The target is a family 1 glycosylhydrolase from Bacillota: MKKLPEDFIFGGATAAYQAEGATKEGGKGPVAWDEFLEKQGRFLADPASDFYHKYPEDLELCSMFGVNGVRLSIAWSRIFPEGTGRINPEGVKFYHDVLAEAKKYGIKVFVTLHHFDTPKALFDQGDFLNRDTLDAFADYAKFCFEEYPEVEYWTTFNEIYPIATNQYLLGIFPPGIKYDLTKVIACLHNMMVAHARVVNLFKENGYSGQIGVVHSLETKYPASEAPEDIHAAFLDDALSIRFLLDATYKGGYSKETLEALDEICAANNASYDFPEEDFVELEKAKDRNDYLGINHYSSHFVKAYNGENAIHHNGTGDKGTGSYKVKGIGERIYKEGLERTDWDWLFYPQLGVKLCSMAGGGV

The starting minibinder is: RKYLMIIFDFNNEKNPSINFPVFLFPPIDDETDDEEIELYEYLFKETSKLVKKYRKQGDVKKLLKSVNELLSKFR

Modelled complex:
Amino acid sequence: MKKLPEDFIFGGATAAYQAEGATKEGGKGPVAWDEFLEKQGRFLADPASDFYHKYPEDLELCSMFGVNGVRLSIAWSRIFPEGTGRINPEGVKFYHDVLAEAKKYGIKVFVTLHHFDTPKALFDQGDFLNRDTLDAFADYAKFCFEEYPEVEYWTTFNEIYPIATNQYLLGIFPPGIKYDLTKVIACLHNMMVAHARVVNLFKENGYSGQIGVVHSLETKYPASEAPEDIHAAFLDDALSIRFLLDATYKGGYSKETLEALDEICAANNASYDFPEEDFVELEKAKDRNDYLGINHYSSHFVKAYNGENAIHHNGTGDKGTGSYKVKGIGERIYKEGLERTDWDWLFYPQLGVKLCSMAGGGV
Amino acid sequence: RKYLMIIFDFNNEKNPSINFPVFLFPPIDDETDDEEIELYEYLFKETSKLVKKYRKQGDVKKLLKSVNELLSKFR
């Protein structure tokens, strides 16, 4: 039987807002989630799992059971409470202390710069729809690269596609906007440009280590062999997968991607306008990604749909969705019972990447 | 591009601030050995079973011990 590679990581993952708690301690600035969760009467982010105080215990647990890597994120608003300008020394120190504890146990740390938690000051000015946020993110990233040179693995964003769609299509993330495909597409593009700019500055300043992005890539299968179902799956794939892979690895969007976007936009009275200078950044970055992270989730079956938007969600992830019908794209049919052990390989020849897609799993 | 990081985040809802397990694999392409692919599929299947079992029990230490024992068979 085959042996594991020497560089295989048995790891764990955490994210700042989901796990740290201490949302008002240590000089941390607010994020939009603070108010959003309070208004909904859902679980609050404080104390959450209290990683802010319990990281020594939790990292010790890792070492006891052969865990040799941990993915975490930096809370941007712990470093820059207002997103830009003033640096918070307590927040800077906290991540030094976490990294030192991990080093004590020989645990490799994979650091994500943005995990759903844009500082509220920037979020209130439009989040990544506002081009100034791209500048602020680049400055924040540069600070982190220089402050934490011991970090071997950097990730710019966790799951750009869910951010854009949950904020502007489903309305289950702040600001709670539904069915706005103009904002979805603008958010996807602007975040990929932000990623590319950070990759470029990382490489051009000669920082040691590796940099990549984590995408949510869930394969879209046609619900049947009917041509209209094949086309619906193609449109959904173009928006949810190909758009991001093109921006990550091709320096821009393929003809097929743009044709799909045009069809989607025409059906939804939506539009997109990508500044030409953005493609300079994307082109420079296309071969500079050291890795691609993939959060593994289920696949979707997509059938043709000619109706109005009808997405009904309980607020607890895709599996809690009663209906996923998108005007001008299709209807997602989520099939229970497909296990993550069913290999379905999607090959993107223009990228040289083989995607692994499995059914089942968490949110 | 040195690695394809495939993150199998099995979100253990009752446990410490760290969700387990997460795996990092070497790159997978159309030239990857079939035995290597079979190993990764096997590990994913068996790990998914362990996560489901111990999620109900809320016992992260038993989960980690069992996953580590599974992996040790292939080291």
């Amino acid at each position: 039987m085959k042996k594991l590679p020497e560089d295989f990581i048995f790891g764990g993952a955490t994210a700042a807002y989901q796990a740290e708690g201490a949302t008002k301690e240590g000089g941390k600035g607010p994020v939009a989630w603070d108010e959003f969760l309070e208004k909904q009467g859902r679980f609050l982010a404080d104390p959450a799992s209290d990683f802010y105080h319990k990281y020594p215990e939790d990292l010790e647990l890792c070492s006891m059971f052969g865990v040799n890597g941990v993915r975490l994120s930096i809370a941007w608003s712990r470093i820059f409470p207002e997103g830009t300008g003033r640096i918070n020394p307590e927040g800077v120190k906290f991540y030094h202390d976490v990294l030192a504890e991990a080093k004590k146990y020989g645990i490799k740390v994979f650091v994500t710069l943005h995990h759903f938690d844009t500082p509220k000051a920037l979020f209130d000015q439009g989040d990544f729809l506002n081009r100034d946020t791209l500048d602020a993110f680049a400055d924040y990233a540069k600070f982190c690269f220089e402050e934490y040179p011991e970090v071997e693995y950097w990730t710019t964003f966790n799951e750009i596609y869910p951010i854009a769609t949950n904020q502007y299509l489903l309305g289950i993330f702040p600001p709670g906007i539904k069915y706005d495909l103009t904002k979805v597409i603008a958010c996807l593009h602007n975040m990929m440009v932000a990623h590319a700019r950070v990759v470029n500055l990382f490489k051009e300043n000669g920082y040691s280590g590796q940099i990549g992005v984590v995408h949510s890539l869930e394969t879209k299968y046609p619900a049947s062999e009917a041509p209209e179902d094949i086309h619906a799956a193609f449109l959904d794939d173009a928006l949810s997968i190909r758009f991001l892979l093109d921006a990550t690895y091709k320096g821009g969007y393929s003809k097929e991607t743009l044709e799909a976007l045009d069809e989607i936009c025409a059906a939804n009275n939506a539009s997109y306008d990508f500044p030409e200078e953005d493609f300079v950044e994307l082109e420079k970055a296309k071969d500079r990604n050291d890795y691609l992270g993939i959060n593994h989730y289920s696949s979707h079956f997509v059938k043709a749909y000619n109706g109005e938007n009808a997405i009904h969600h309980n607020g607890t992830g895709d599996k809690g969705t009663g209906s996923y019908k998108v005007k001008g794209i299709g209807e997602r049919i989520y099939k229970e019972g497909l296990e993550r052990t069913d290999w379905d390989w999607l090959f993107y020849p223009q990228l040289g990447v083989k995607l692994c897609s499995m059914a089942g799993g968490g949110v | 591009r040195k690695y394809l990081m495939i993150i199998f985040d099995f979100n253990n809802e009752k446990n410490p601030s760290i969700n387990f397990p997460v795996f990092l694999f070497p790159p997978i392409d159309d030239e990857t050995d079939d035995e290597e692919i079979e190993l990764y599929e096997y590990l994913f299947k068996e790990t998914s079973k362990l996560v489901k079992k111990y999620r109900k029990q809320g016992d992260v230490k038993k989960l980690l011990k069992s996953v580590n024992e599974l992996l040790s068979k292939f080291r």

Every structure and outcome here reflects a computed view of the interface rather than a laboratory measurement.

## Round 1: Positions 35, 40, 45 and 52

Glu35Val + Tyr40Asp + Lys45Arg + Lys52Glu is predicted to be very damaging, so the starting design remains the baseline. The binder's Tyr40 rests against target Pro5 and Trp343, whereas Asp40 only grazes target Trp345. Arg45 reaches target Trp343, and the pose shifts. Trading an aromatic ring for a small charged group may be costly, though the mutations are not tested separately.

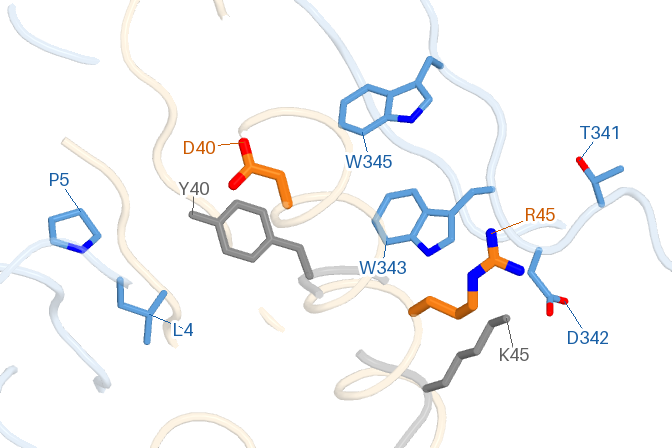
Lys45Arg and Tyr40Asp near target Pro5, Trp343 and Trp345, with old side chains gray, new ones orange and target residues blue. Here and below, any dashes link polar atoms that lie close in one sampled model; the discussion ignores those that don't recur across predictions.

## Round 2: Position 48

Ser48Asp is computed to be favorable and becomes the baseline. Ser48, in the binder's first helix, has no lasting target contact, while Asp48 lies against target Trp343. The binder also repositions: its Ile7 meets target Asn295, and its Pro21 forms a backbone hydrogen bond with target Ala13. The benefit may owe as much to this rearrangement as to the aspartate's own contact.

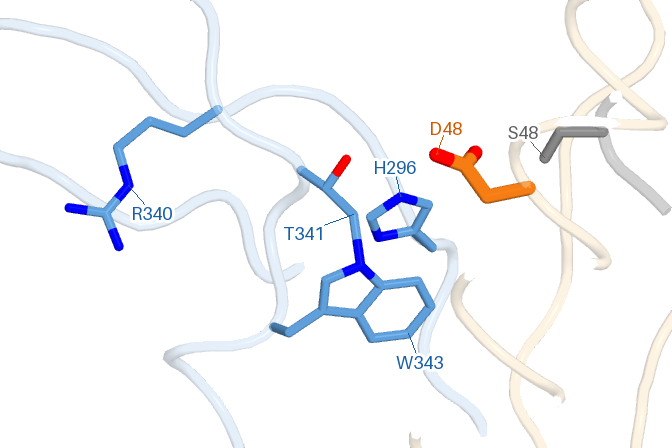
Ser48Asp beside target His296, Arg340 and Trp343.

## Round 3: Positions 26, 30, 45 and 71

With Pro26Gln + Asp30Ser + Lys45Arg + Leu71Ser, the design is predicted to bind much more weakly, and the baseline stands. Leu71, in the binder's second helix, nestles among target Leu4, Phe8 and Phe10. Small, polar serine merely brushes target Leu4, and the pose moves. This lost hydrophobic packing is a plausible cause.

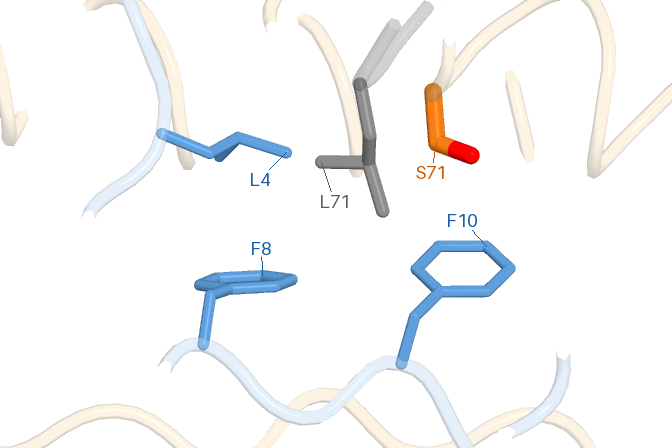
Leu71Ser with target Leu4, Phe8 and Phe10.

## Round 4: Positions 13, 43 and 71

Glu13Lys + Leu43Phe + Leu71Ile is computed to be strongly unfavorable and is dropped. The binder's Ile71 keeps target Phe8 and Phe10 but loses target Leu4, which the larger Phe43 now touches. As the pose shifts, binder Pro21 loses its backbone bond to target Ala13. Since these replacements remain hydrophobic, shape may matter in this cluster too.

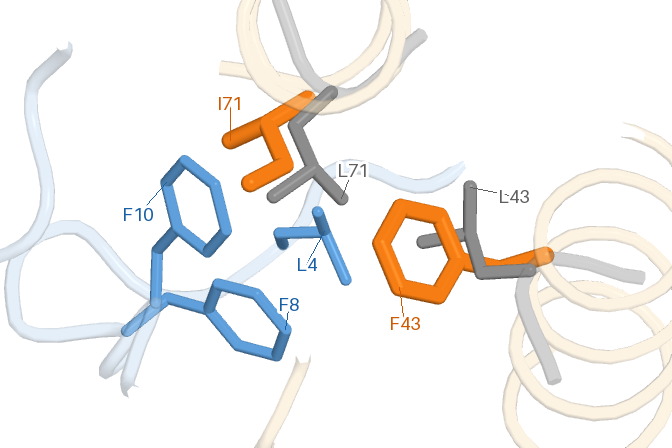
Leu71Ile and Leu43Phe around target Leu4, Phe8 and Phe10.

## Round 5: Positions 7, 34, 45 and 74

Ile7Trp + Asp34Leu + Lys45Trp + Phe74Ile is predicted to be very harmful, leaving the baseline unchanged. Ile7, in the binder's first strand, contacts target Arg71, Val214 and Asn295, with backbone bonds to target Ile294 and His296. Trp7 loses those bonds, perhaps because its bulk disturbs strand pairing. The binder's Ile74 also lacks the backbone bond that Phe74 makes to target Leu4.

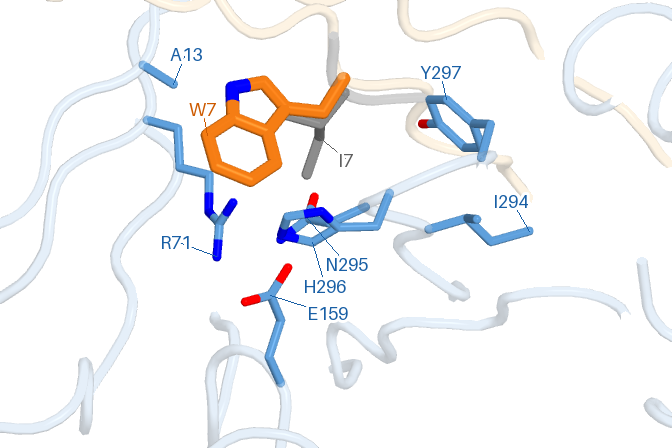
Ile7Trp among target Ala13, Arg71, Ile294, Asn295 and His296.

## Round 6: Positions 6, 21 and 74

Ile6Met + Pro21Ser + Phe74Tyr is predicted to be advantageous, and all three carry forward. The binder's Met6 stays against target Ile294 while exchanging target Trp343 for Leu346. Ser21 preserves the backbone bond to target Ala13, as Tyr74 does to target Leu4. Serine generally suits a strand better than proline, which may help, but no mutation can be credited alone.

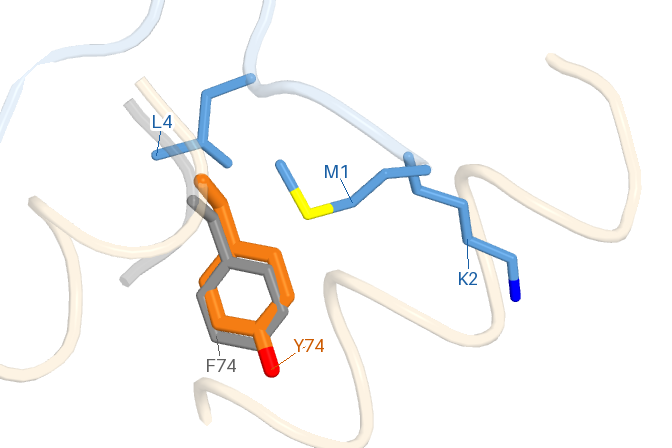
Phe74Tyr next to target Met1, Lys2 and Leu4.

## Round 7: Positions 4, 20, 23 and 73

Leu4Val + Phe20Tyr + Phe23Trp + Lys73Arg is computed to be highly unfavorable and is set aside. In the binder's second strand, Trp23 keeps the contacts of Phe23 and adds target Ala13 and Val70. However, binder Val4 loses target Ile294, Tyr20 loses target Gly12, and Tyr3 gives up its backbone bond to target Asp290 as the pose shifts. Extra contacts at one position do not ensure a better overall fit.

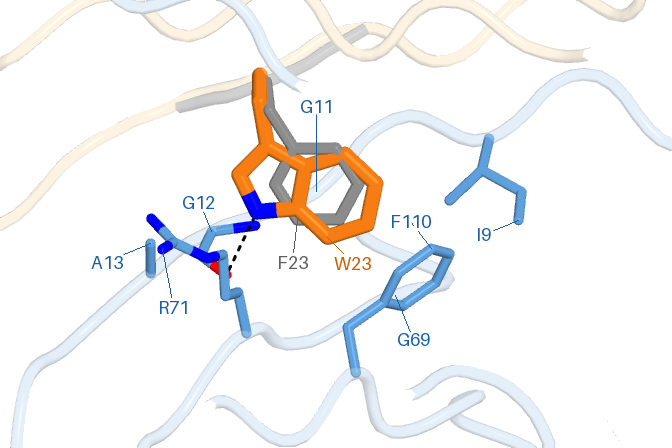
Phe23Trp against target Ile9, Gly11, Gly12, Arg71 and Phe110.

## Round 8: Positions 17, 26, 41 and 53

The design carrying Ser17Asp + Pro26Val + Glu41Gln + Lys53Tyr is predicted to bind more tightly and takes over as the baseline. The binder's Val26 retains target Phe8, and Asn19 gains a backbone hydrogen bond to target Thr14. Yet Asp17 and Gln41 give up packing on target Phe43 and Phe347 respectively, and Tyr53 has no stable partner. The contacts do not readily explain the gain.

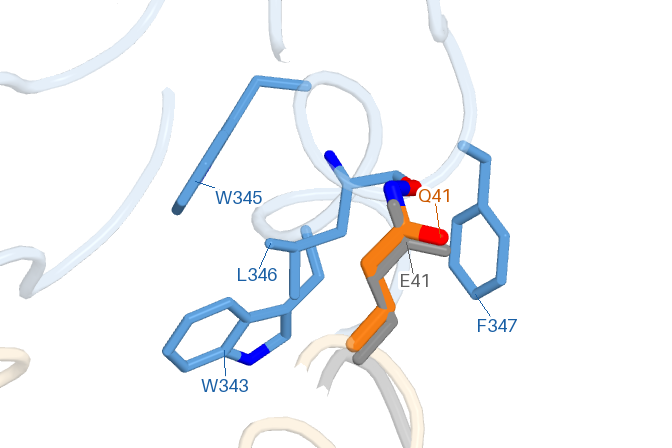
Glu41Gln near target Trp343, Trp345 and Phe347.

## Round 9: Positions 2, 5, 22 and 55

Lys2Phe + Met5Leu + Val22Asn + Arg55Glu is predicted to be severely damaging and is not kept. The binder's Met5 extends to target Arg71, Phe110 and Tyr291, whereas branched Leu5 loses that packing and the backbone bond to target Leu292. Binder Glu55 also loses target Asp318, as might be expected between like charges. The pose shifts, and either change could contribute.

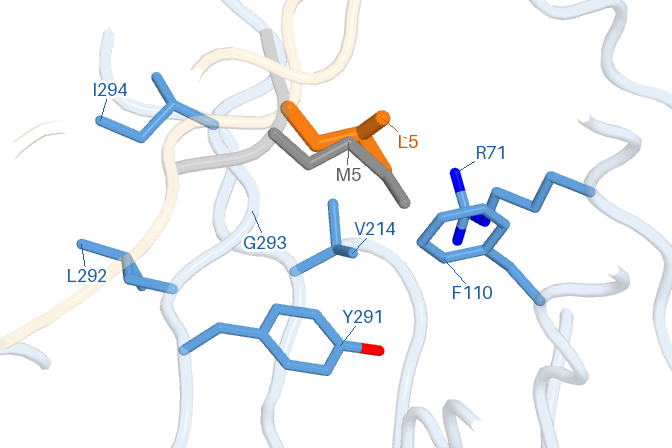
Met5Leu with target Arg71, Phe110, Tyr291, Leu292 and Ile294.

## Round 10: Position 30

Asp30Glu is predicted to be tolerated, with no clear gain, so the baseline keeps aspartate. This binder loop residue goes from no persistent contact to skimming target Gly360. A slightly longer side chain with the same charge probably matters little at the interface's edge.

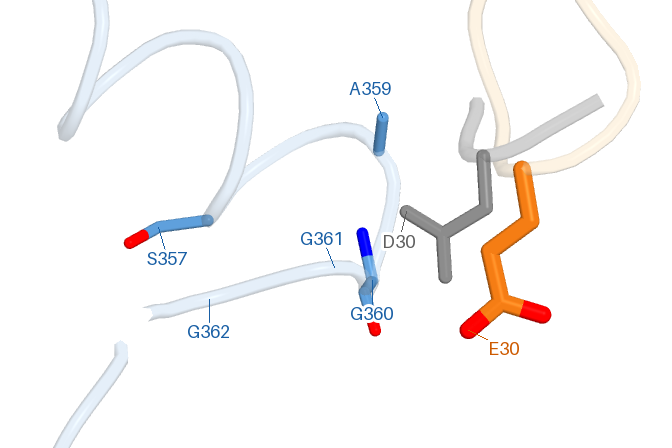
Asp30Glu near target Ala359, Gly360 and Gly361.

## Round 11: Positions 9, 19, 21 and 45

Asp9Tyr + Asn19Gln + Ser21Tyr + Lys45Leu is computed to be unfavorable, and the baseline holds. The binder's Tyr9 still touches target Tyr297 but cannot reproduce the salt bridge between Asp9 and target Lys319. Gln19 loses the backbone bond to target Thr14. New packing by Tyr21 on target Ala13 and by Leu45 on target Trp343 and Phe347 apparently fails to compensate.

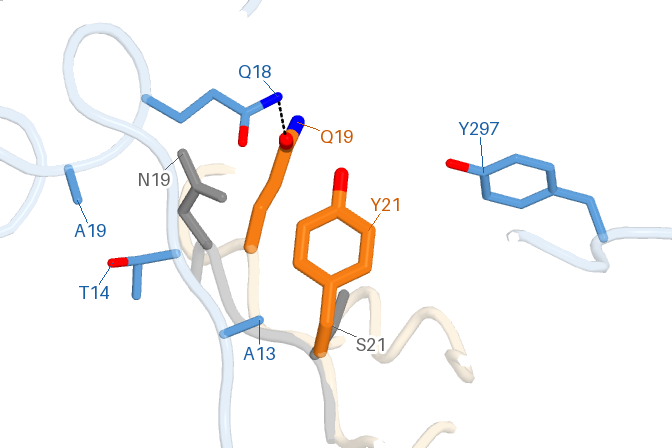
Ser21Tyr and Asn19Gln beside target Ala13, Thr14 and Gln18.

## Round 12: Position 8

Phe8Lys is predicted to be harmful and is discarded. The binder's Phe8 sits against target Trp343, while Lys8 instead forms a salt bridge with target Asp342. This lone mutation suggests that aromatic packing is worth more here than a charge pair, although binder Ile7 and Asn19 also lose contacts.

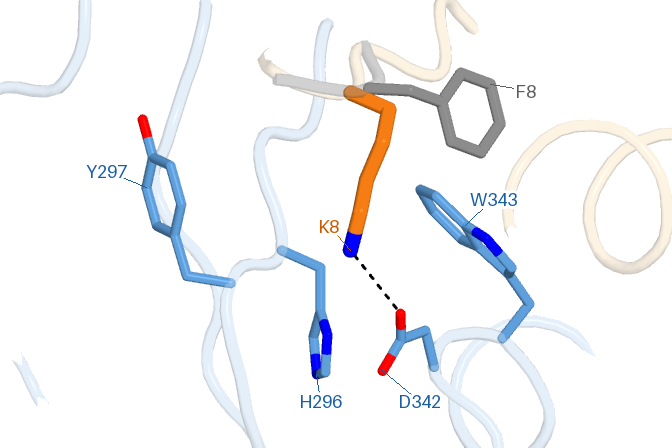
Phe8Lys with target Asp342 and Trp343.

## Round 13: Position 37

Ile37Glu is computed to be neutral and is not adopted. Neither side chain consistently touches the target from this spot in the binder's first helix, which likely explains why such different chemistry has so little effect.

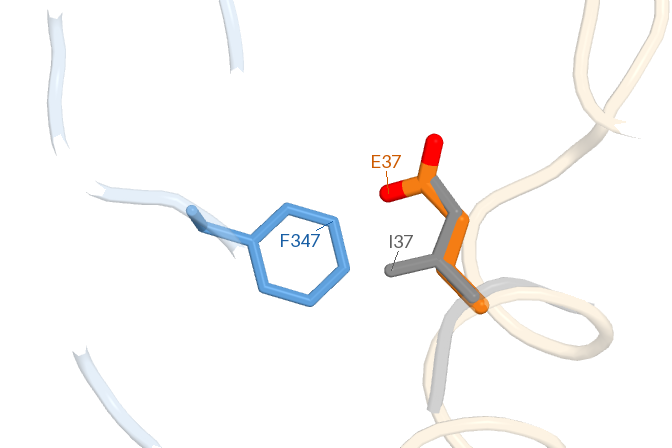
Ile37Glu in the vicinity of target Phe347.

## Round 14: Positions 45, 56 and 65

Lys45Asp + Lys56His + Lys65Ala is predicted to be harmless but offers no advantage, so the baseline stays. The binder's Asp45 only grazes target Trp343, His56 remains out of contact, and Ala65 still meets target Phe65. These lysines seem to supply little that the interface needs.

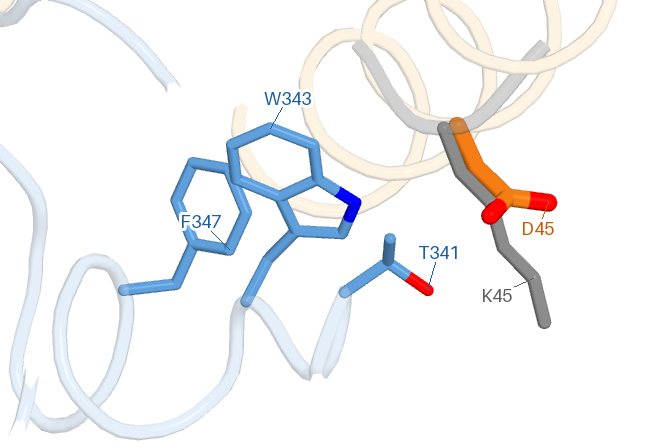
Lys45Asp near target Thr341, Trp343 and Phe347.

## Round 15: Position 22

Val22Leu is predicted to be tolerated without improving on the baseline, which keeps valine. Both side chains lie against target Phe10, suggesting that this position in the binder's second strand has room for either aliphatic shape.

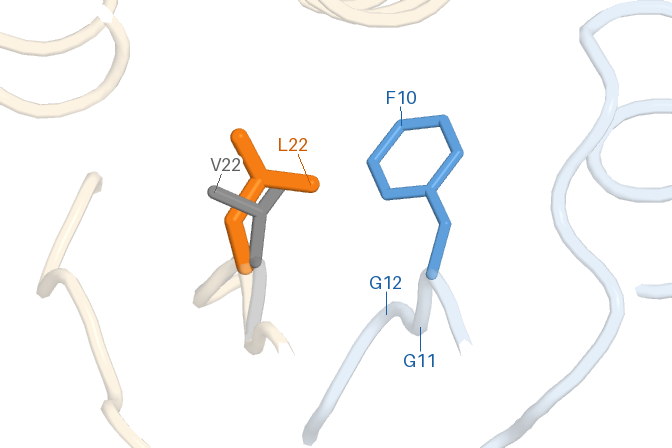
Val22Leu alongside target Phe10, Gly11 and Gly12.

## The resulting design

The best design is the baseline from round 8, carrying Ile6Met + Ser17Asp + Pro21Ser + Pro26Val + Glu41Gln + Ser48Asp + Lys53Tyr + Phe74Tyr. It is computed to be far more favorable than the start, with a confidently predicted interface.

Its sequence is: RKYLMMIFDFNNEKNPDINFSVFLFVPIDDETDDEEIELYQYLFKETDKLVKYYRKQGDVKKLLKSVNELLSKYR

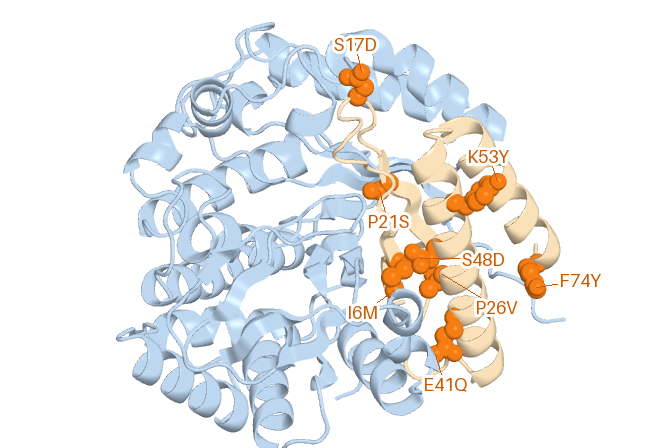
The whole final complex, with the target pale blue, the binder pale orange and side chains that differ from the start as orange spheres.

## What this target wants

The predictions favor a binder whose strands pair with the target's backbone: binder Tyr3, Met5 and Ile7 along target Asp290 to Ile294, and binder Ser21, Phe23 and Phe25 along target Ile9 to Ala13. Hydrophobic side chains accompany this pairing, notably binder Met5 and Phe23 against target Phe110, and valine or leucine at binder position 22 against target Phe10.

They also favor binder Leu71 among target Leu4, Phe8 and Phe10, and an aromatic residue at binder position 74 beside target Leu4. Around target Trp343, single mutations support phenylalanine over lysine at binder position 8 and aspartate over serine at 48. Binder Asp9 supplies a negative charge opposite target Lys319, while binder positions 30, 37, 45, 56 and 65 accept the substitutions of rounds 10, 13 and 14.

The changes to avoid appear to be those that break strand pairing, add bulk at binder position 7, or shrink or reshape the hydrophobic anchors at 5 and 71. These warnings come from combined mutations, so each remains an inference.